Our target is a phage tail assembly protein from Megamonas.

Here is its sequence: MKVILNKGINVNDNIVTEIDLDFDKLTGKDLIAAEKETRHLGDQTPSVLLSMTYQASIVAKIVGVPVDDILALSATDFKKLIAPTASFLLG

And here is our starting nanobody, numbered sequentially along the chain: QVQLVESGGGLVQAGGSLRLSCAASGFTSGLYVFHWYRQAPGKEREWVAAIVWRNGRTHYADSVKGRFTISRDNAKNTVYLQMNSLKPEDTAVYYCNVIIYDDSGDIDNYWGQGTQVTVSS

Folding the sequences together gives this model.
């Protein structure tokens, strides 16, 4: 699934505005690692799938950046990545 | 614009049951996740349960598992919280909330006004 960002994200010193959210490349280990990262960041949402921190951690794994880079996006770009990710995880 | 109206709150004895309703209007496209939250006097708002509208998948806080059931009625655009085996510590204002992950990549958040639940010992 392709997402077009307004401001974009720095990936390996390049500003990227087109992100391919390829959920088919995720593994069970990725989902478990995202949960551990979410708890380490202090998010204690009981059902982690409902946490935007967890959803951001999943995006970070797909894009190949630290989760902090996802959390630092403009609110508009953050929502553009989180909305389809939440739909995948919860839908 | 989505609007949420809670009802069904009231006074009930410990061990009793109560069903809350959250009537929703103004549905658009997207993924809708409905939540119940509650807030007791002097405490922070606490998440209780969630339901994903499209597939009916449910999620519960540990404190209410086995006692509370969240459900939906698609025909009435209504979410319910069935509360059984009520305890005095369940006393709170209960709020309906919806988070909408829309098809354009936006996230919207709406709250109801709340309904009071009081559980006497």
């Amino acid at each position: 699934m392709k997402v077009i960002l307004n401001k974009g994200i720095n990936v390996n010193d390049n500003i990227v505005t087109e992100i391919d959210l390829d959920f088919d490349k995720l593994t069970g280990k990725d989902l478990i690692a995202a949960e551990k990262e979410t708890r380490h960041l202090g998010d204690q949402t009981p059902s982690v799938l409902l946490s935007m921190t967890y959803q951001a951690s999943i995006v970070a794994k797909i894009v190949g950046v630290p989760v902090d880079d996802i959390l630092a996006l403009s609110a508009t770009d953050f929502k553009k990545l989180i909305a389809p990710t939440a739909s995948f995880l919860l839908g | 614009q989505v609007q949420l109206v809670e009802s069904g709150g009231g006074l009930v004895q410990a061990g009793g049951s109560l069903r809350l309703s959250c009537a929703a209007s103004g549905f658009t496209s997207g993924l809708y996740v409905f939540h119940w939250y509650r807030q007791a006097p002097g405490k922070e708002r606490e998440w209780v349960a969630a339901i994903v509208w499209r597939n009916g998948r449910t999620h519960y806080a540990d404190s209410v598992k086995g006692r509370f059931t969240i459900s939906r009625d698609n025909a009435k655009n209504t979410v319910y919280l069935q509360m059984n085996s009520l305890k005095p510590e369940d006393t709170a204002v209960y709020y309906c909330n919806v988070i909408i992950y829309d098809d354009s990549g936006d996230i919207d958040n709406y709250w109801g006004q709340g309904t009071q639940v009081t559980v006497s010992s």

Every structure and outcome I describe is a computed prediction, plausible but untested by experiment.

## Candidate 1: Y101→L

We begin in the binder's CDR3 with Y101→L, replacing a tyrosine that rests against target A83 and A86. Taken alone, this variant is predicted to bind far less tightly than the starting design, our current lead. It finds no reliable placement on the target. Perhaps leucine cannot cover those small alanines as a flat ring does.

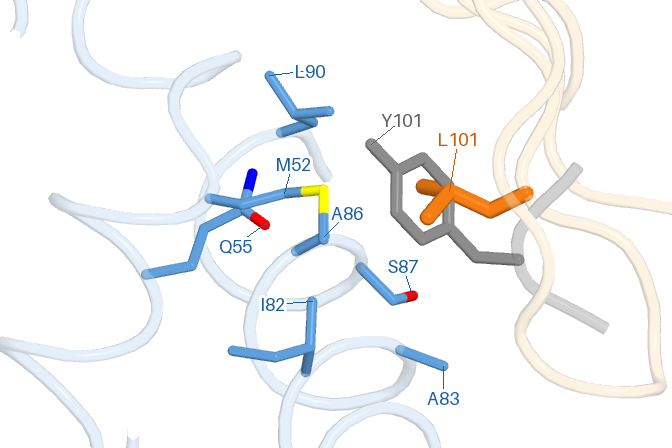
Y101→L beside target A83 and A86, with the old side chain gray, the new one orange and target residues blue. Each close-up shows one of several predicted models, with close polar atoms joined by dashes; the text goes by what most predictions agree on, which may be fewer bonds.

## Candidate 2: I107→Q

I107→Q changes a CDR3 isoleucine nestled among target M52, K79, I82 and A83. Predicted affinity goes down sharply, and the lead stays. No trustworthy complex emerges, but I suspect a polar amide is poorly suited to this largely greasy patch.

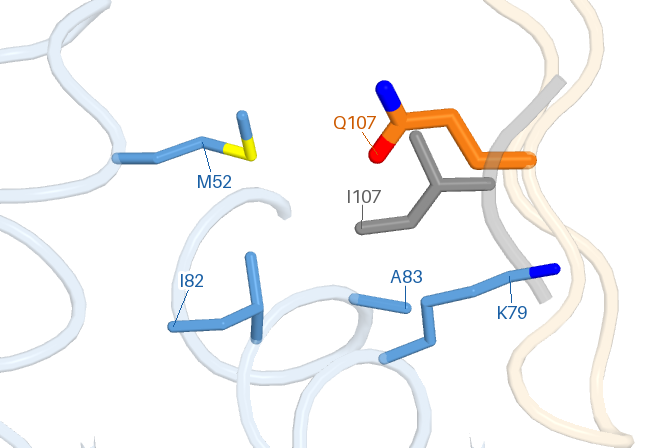
I107→Q with target M52, K79, I82 and A83.

## Candidate 3: L31→K

Over in CDR1, L31→K replaces a leucine lying against target S87 and L90. The substitution makes the nanobody bind far worse in the prediction, so we leave it behind. Its position on the target becomes uncertain, possibly because a charge is unwelcome beside the target's nonpolar L90.

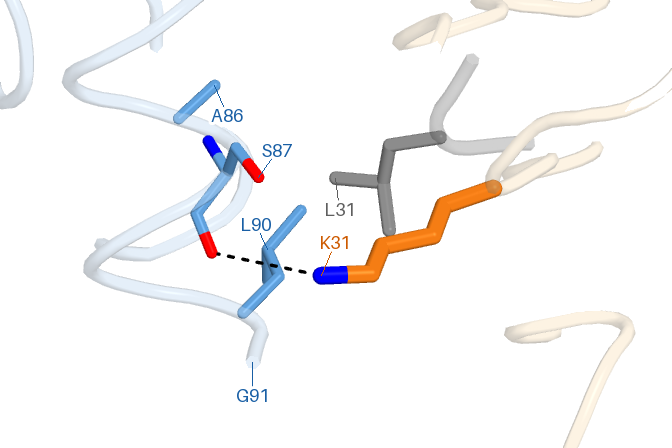
L31→K near target S87 and L90.

## Candidate 4: D102→K

D102→K reverses the charge of a CDR3 residue that only grazes target A83. Versus the current lead, it is expected to bind better, and we carry it forward. The lysine also just grazes A83, so the contacts don't explain the gain.

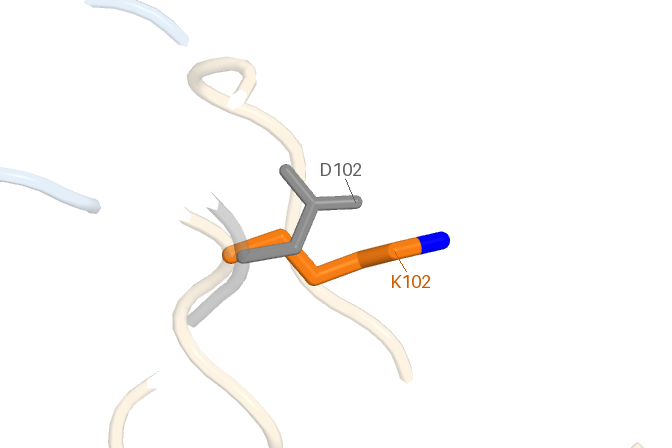
D102→K, with no target residue near enough to be drawn.

## Candidate 5: I99→F

I99→F enlarges a CDR3 residue that has no consistent contact with the target. If I had to sum up the prediction in a word, it'd be worse, so I99 stays. The phenylalanine reaches target M52, but binder H35 loses touch with target L50. The ring may be buying its new contact by disturbing the packing nearby.

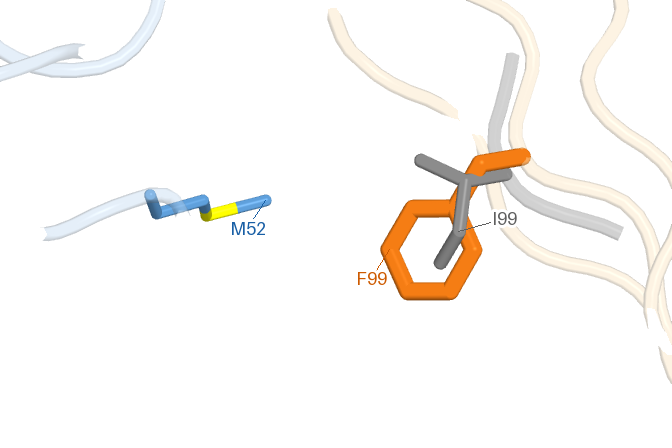
I99→F beside target M52.

## Candidate 6: D106→W

Now consider D106→W, at a CDR3 aspartate that forms a salt bridge with target K79. For this variant, computed affinity declines steeply, and we keep the aspartate. There is no dependable bound arrangement to inspect, though losing the charge pair is a likely cause.

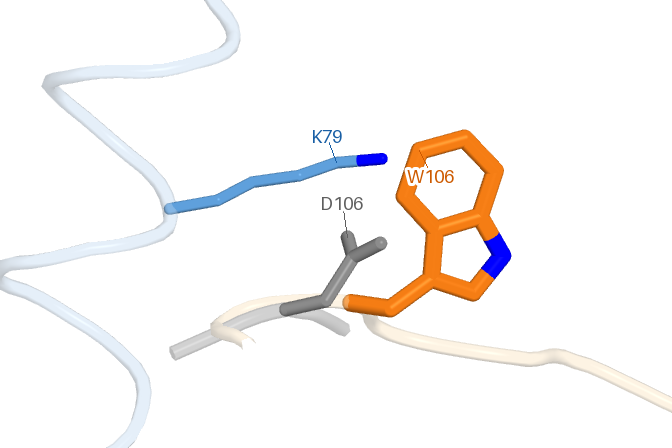
D106→W beside target K79.

## Candidate 7: W53→L and H59→Y

Here CDR2 receives both W53→L and H59→Y. Binder W53 has no lasting target contact, while H59 sits against target S47 and L50. Taken together, the pair is predicted to bind more tightly than the current lead, and both substitutions carry forward.

L53 still makes no regular contact, and Y59 keeps the histidine's partners, while binder H35 and framework W47 both let go of target L50. The larger ring may cover that leucine better, but we can't credit either substitution separately.

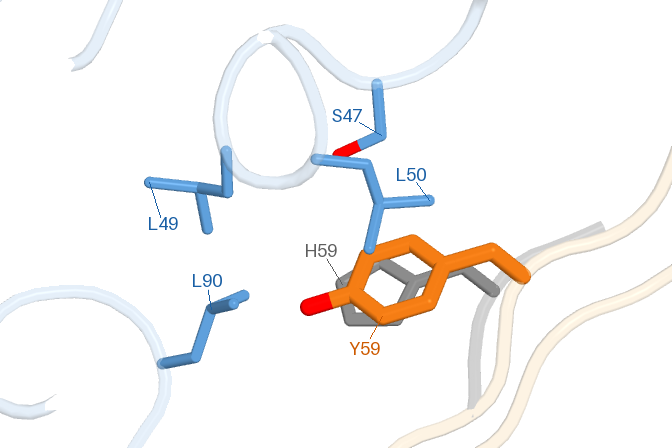
H59→Y with target S47, L49, L50 and L90.

## Candidate 8: Y101→F

Y101→F removes the hydroxyl from the binder's ring over target A83 and A86. Predicted affinity stays about the same, and the lead keeps its tyrosine. Phenylalanine holds both alanines and adds target M52. Recall how leucine fared here: the ring seems to matter much more than the hydroxyl.

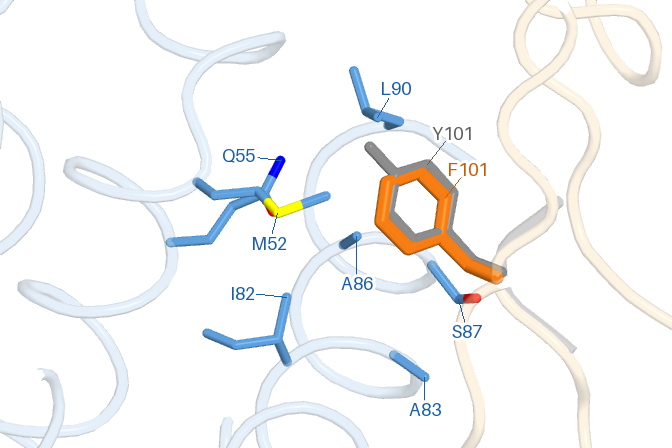
Y101→F with target M52, A83 and A86.

## Candidate 9: G105→A

G105→A adds a methyl group to a CDR3 glycine whose backbone hydrogen-bonds to the backbone of target K80. As modelled, this makes little difference to binding, so we don't adopt it. Alanine leans on K80 in place of the hydrogen bond, which looks like a roughly even trade.

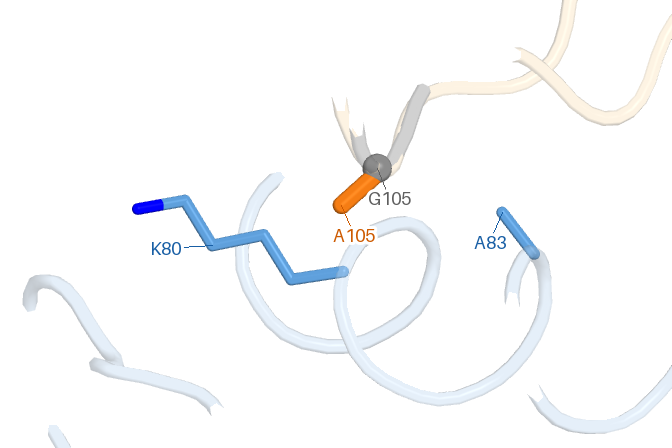
G105→A near target K80 and A83.

## Candidate 10: D106→I

D106→I puts a branched hydrocarbon in place of the binder's salt-bridge partner for target K79. Versus the current lead, it is predicted to bind far worse, and we set it aside. Isoleucine merely brushes target A83. The salt bridge is gone, as is the backbone bond between binder G105 and target K80, so the aspartate may also help position this loop.

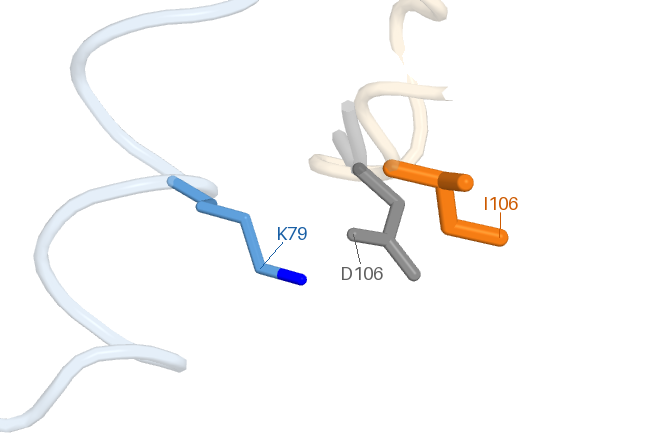
D106→I beside target K79.

## Candidate 11: G105→L

With G105→L, we return to the binder glycine that bonds to the backbone of target K80. Summed up briefly, the prediction is far better, and this becomes the current lead.

Leucine gives up the hydrogen bond but settles against target M1, K80 and P84, and binder H35 regains target L50. Why might this differ from alanine? The likely answer is reach: the longer side chain gets to nonpolar surface at M1 and P84 that a methyl group leaves uncovered.

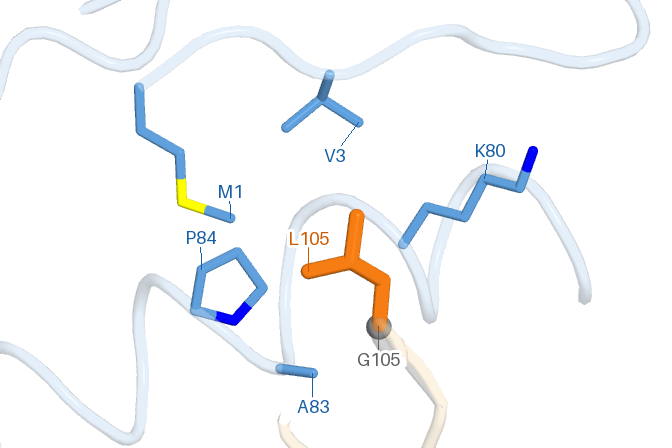
G105→L among target M1, V3, K80, A83 and P84.

## Candidate 12: D106→R

D106→R swaps the binder's negative charge, paired with target K79, for a positive one. Modelled affinity declines heavily, and the lead is unchanged. Arginine makes only glancing contact with target A83, and K79 may repel it. Aromatic, aliphatic and basic replacements have all fared badly, which points to the missing salt bridge as the shared cause.

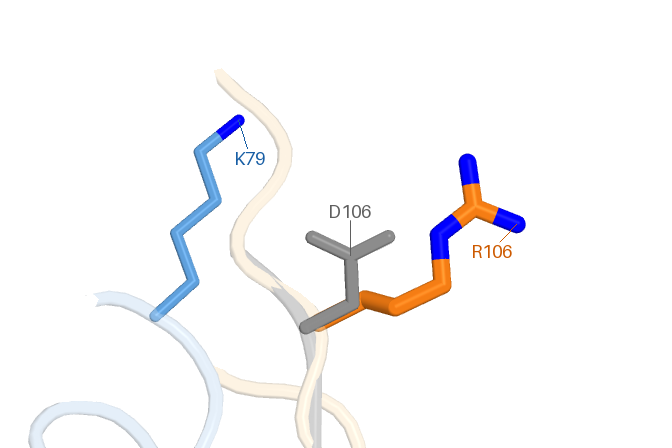
D106→R beside target K79.

## Candidate 13: Y59→D

Back in CDR2, Y59→D replaces the ring that lies on target S47 and L50. Taken alone, this variant is expected to bind less tightly than the current lead, so tyrosine stays. Aspartate still touches S47 and gains a hydrogen bond to its backbone, but neither it nor binder H35 contacts target L50. The new bond apparently doesn't repay the lost nonpolar packing.

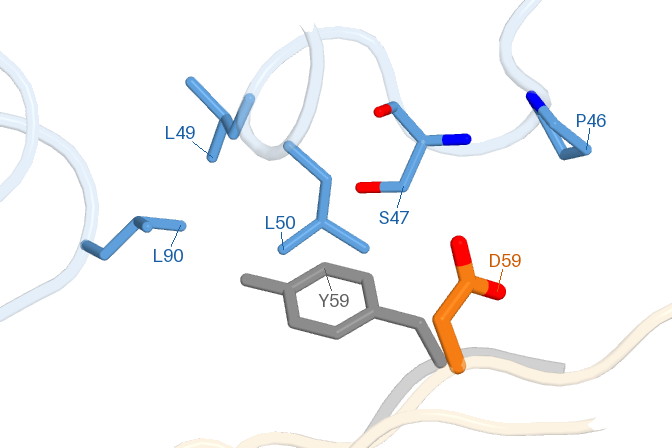
Y59→D with target P46, S47, L49 and L50.

## Candidate 14: L31→F and L105→I

L31→F changes the binder leucine against target S87 and L90, while L105→I changes the one against target M1, K80 and P84. Predicted affinity goes down a long way, and we keep both leucines. The complex can't be placed with confidence. Both replacements are hydrophobic, so shape probably matters at one site or both, though we can't say which.

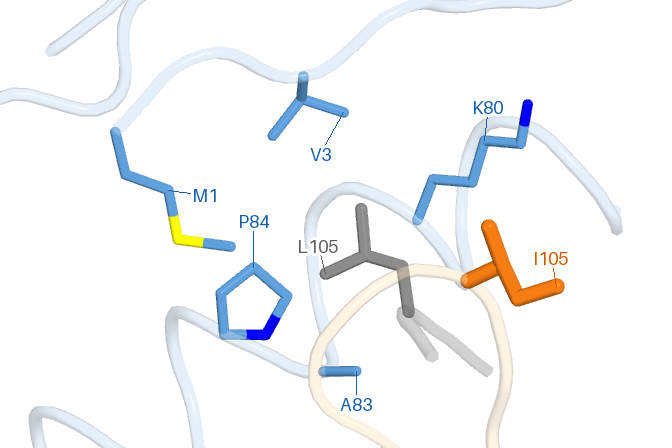
L105→I near target M1, K80 and P84.

## Candidate 15: N55→F and Y101→N

N55→F replaces a CDR2 asparagine that hydrogen-bonds to the backbone of target L90, and Y101→N removes the binder's ring from target A83 and A86. Together they make predicted binding far worse, and neither is kept. No convincing bound structure appears. Losing the ring could be enough, judging from Y101→L, but phenylalanine's side chain can't supply asparagine's hydrogen bond either, and we can't separate the effects.

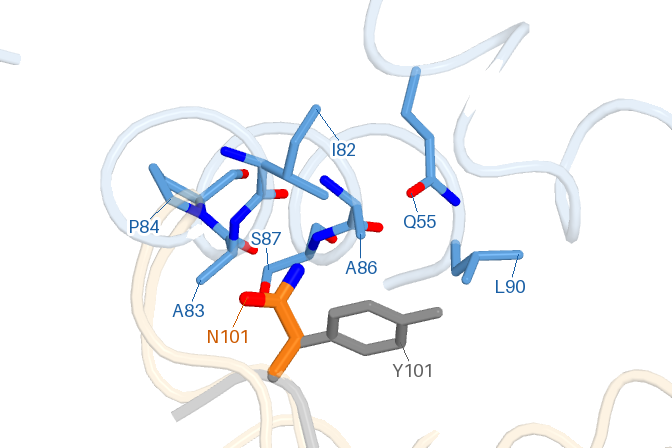
Y101→N, laid onto the earlier design's pose, near target A83 and A86.

## Candidate 16: Y59→T

Y59→T puts a small polar residue where the binder's tyrosine meets target S47 and L50. Versus the current lead, it is computed to bind far worse, so we drop it. Threonine retains only S47, and binder H35 again loses target L50. As with aspartate, uncovering L50 is the likely cost, this time without a backbone hydrogen bond to soften it.

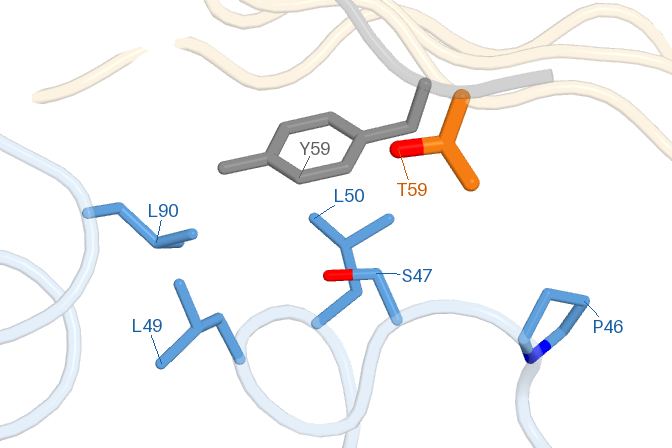
Y59→T with target P46, S47, L49 and L50.

## Candidate 17: Y101→D

Y101→D brings an acid to the binder position covering target A83 and A86. My short summary of this prediction is far worse, and tyrosine remains. The variant has no reliable docked position. A short, charged side chain presumably offers these alanines little packing and is costly to pull out of water.

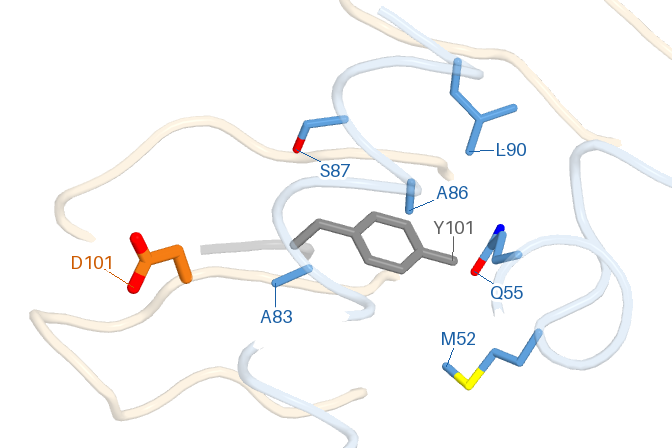
Y101→D, laid onto the earlier design's pose, near target M52, A83 and A86.

## What this target wants

The best design overall carries W53→L, H59→Y, D102→K and G105→L. It is predicted to bind far better than the start, with a confidently modelled interface.

Here is its sequence: QVQLVESGGGLVQAGGSLRLSCAASGFTSGLYVFHWYRQAPGKEREWVAAIVLRNGRTYYADSVKGRFTISRDNAKNTVYLQMNSLKPEDTAVYYCNVIIYKDSLDIDNYWGQGTQVTVSS

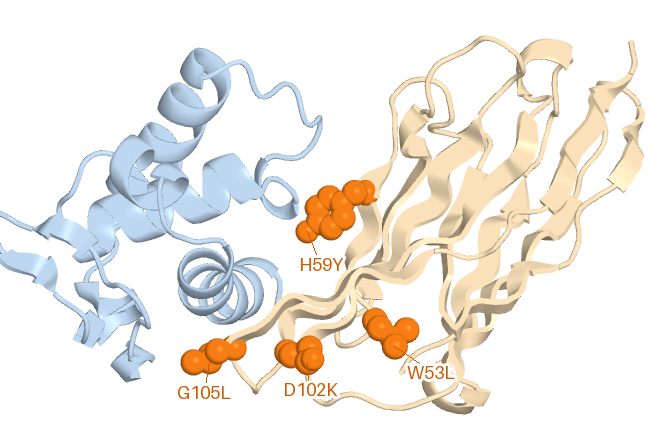
The whole final complex, with the target pale blue, the binder pale orange and side chains that differ from the start as orange spheres.

So what should you take away? The predictions favor a CDR3 that covers the target helix from K79 to A86. That means an aromatic ring at binder 101, either tyrosine or phenylalanine, and isoleucine at 107 against target M52 and I82. It also means aspartate at 106 to pair with target K79, and leucine at 105 to reach target M1 and P84.

Around that core, they favor binder Y59 over target S47 and L50, supported by binder H35 on L50 and binder W47 on target P46. Binder L31 and V52 rest against target L90, while binder N55 bonds to its backbone. Lysine is preferred to aspartate at binder 102, for reasons the contacts don't reveal.

The predictions argue against giving up the acid at binder 106, removing the rings at 59 or 101, or introducing lysine at 31 or glutamine at 107. And as phenylalanine at 99 suggests, judge any new contact alongside what is lost elsewhere.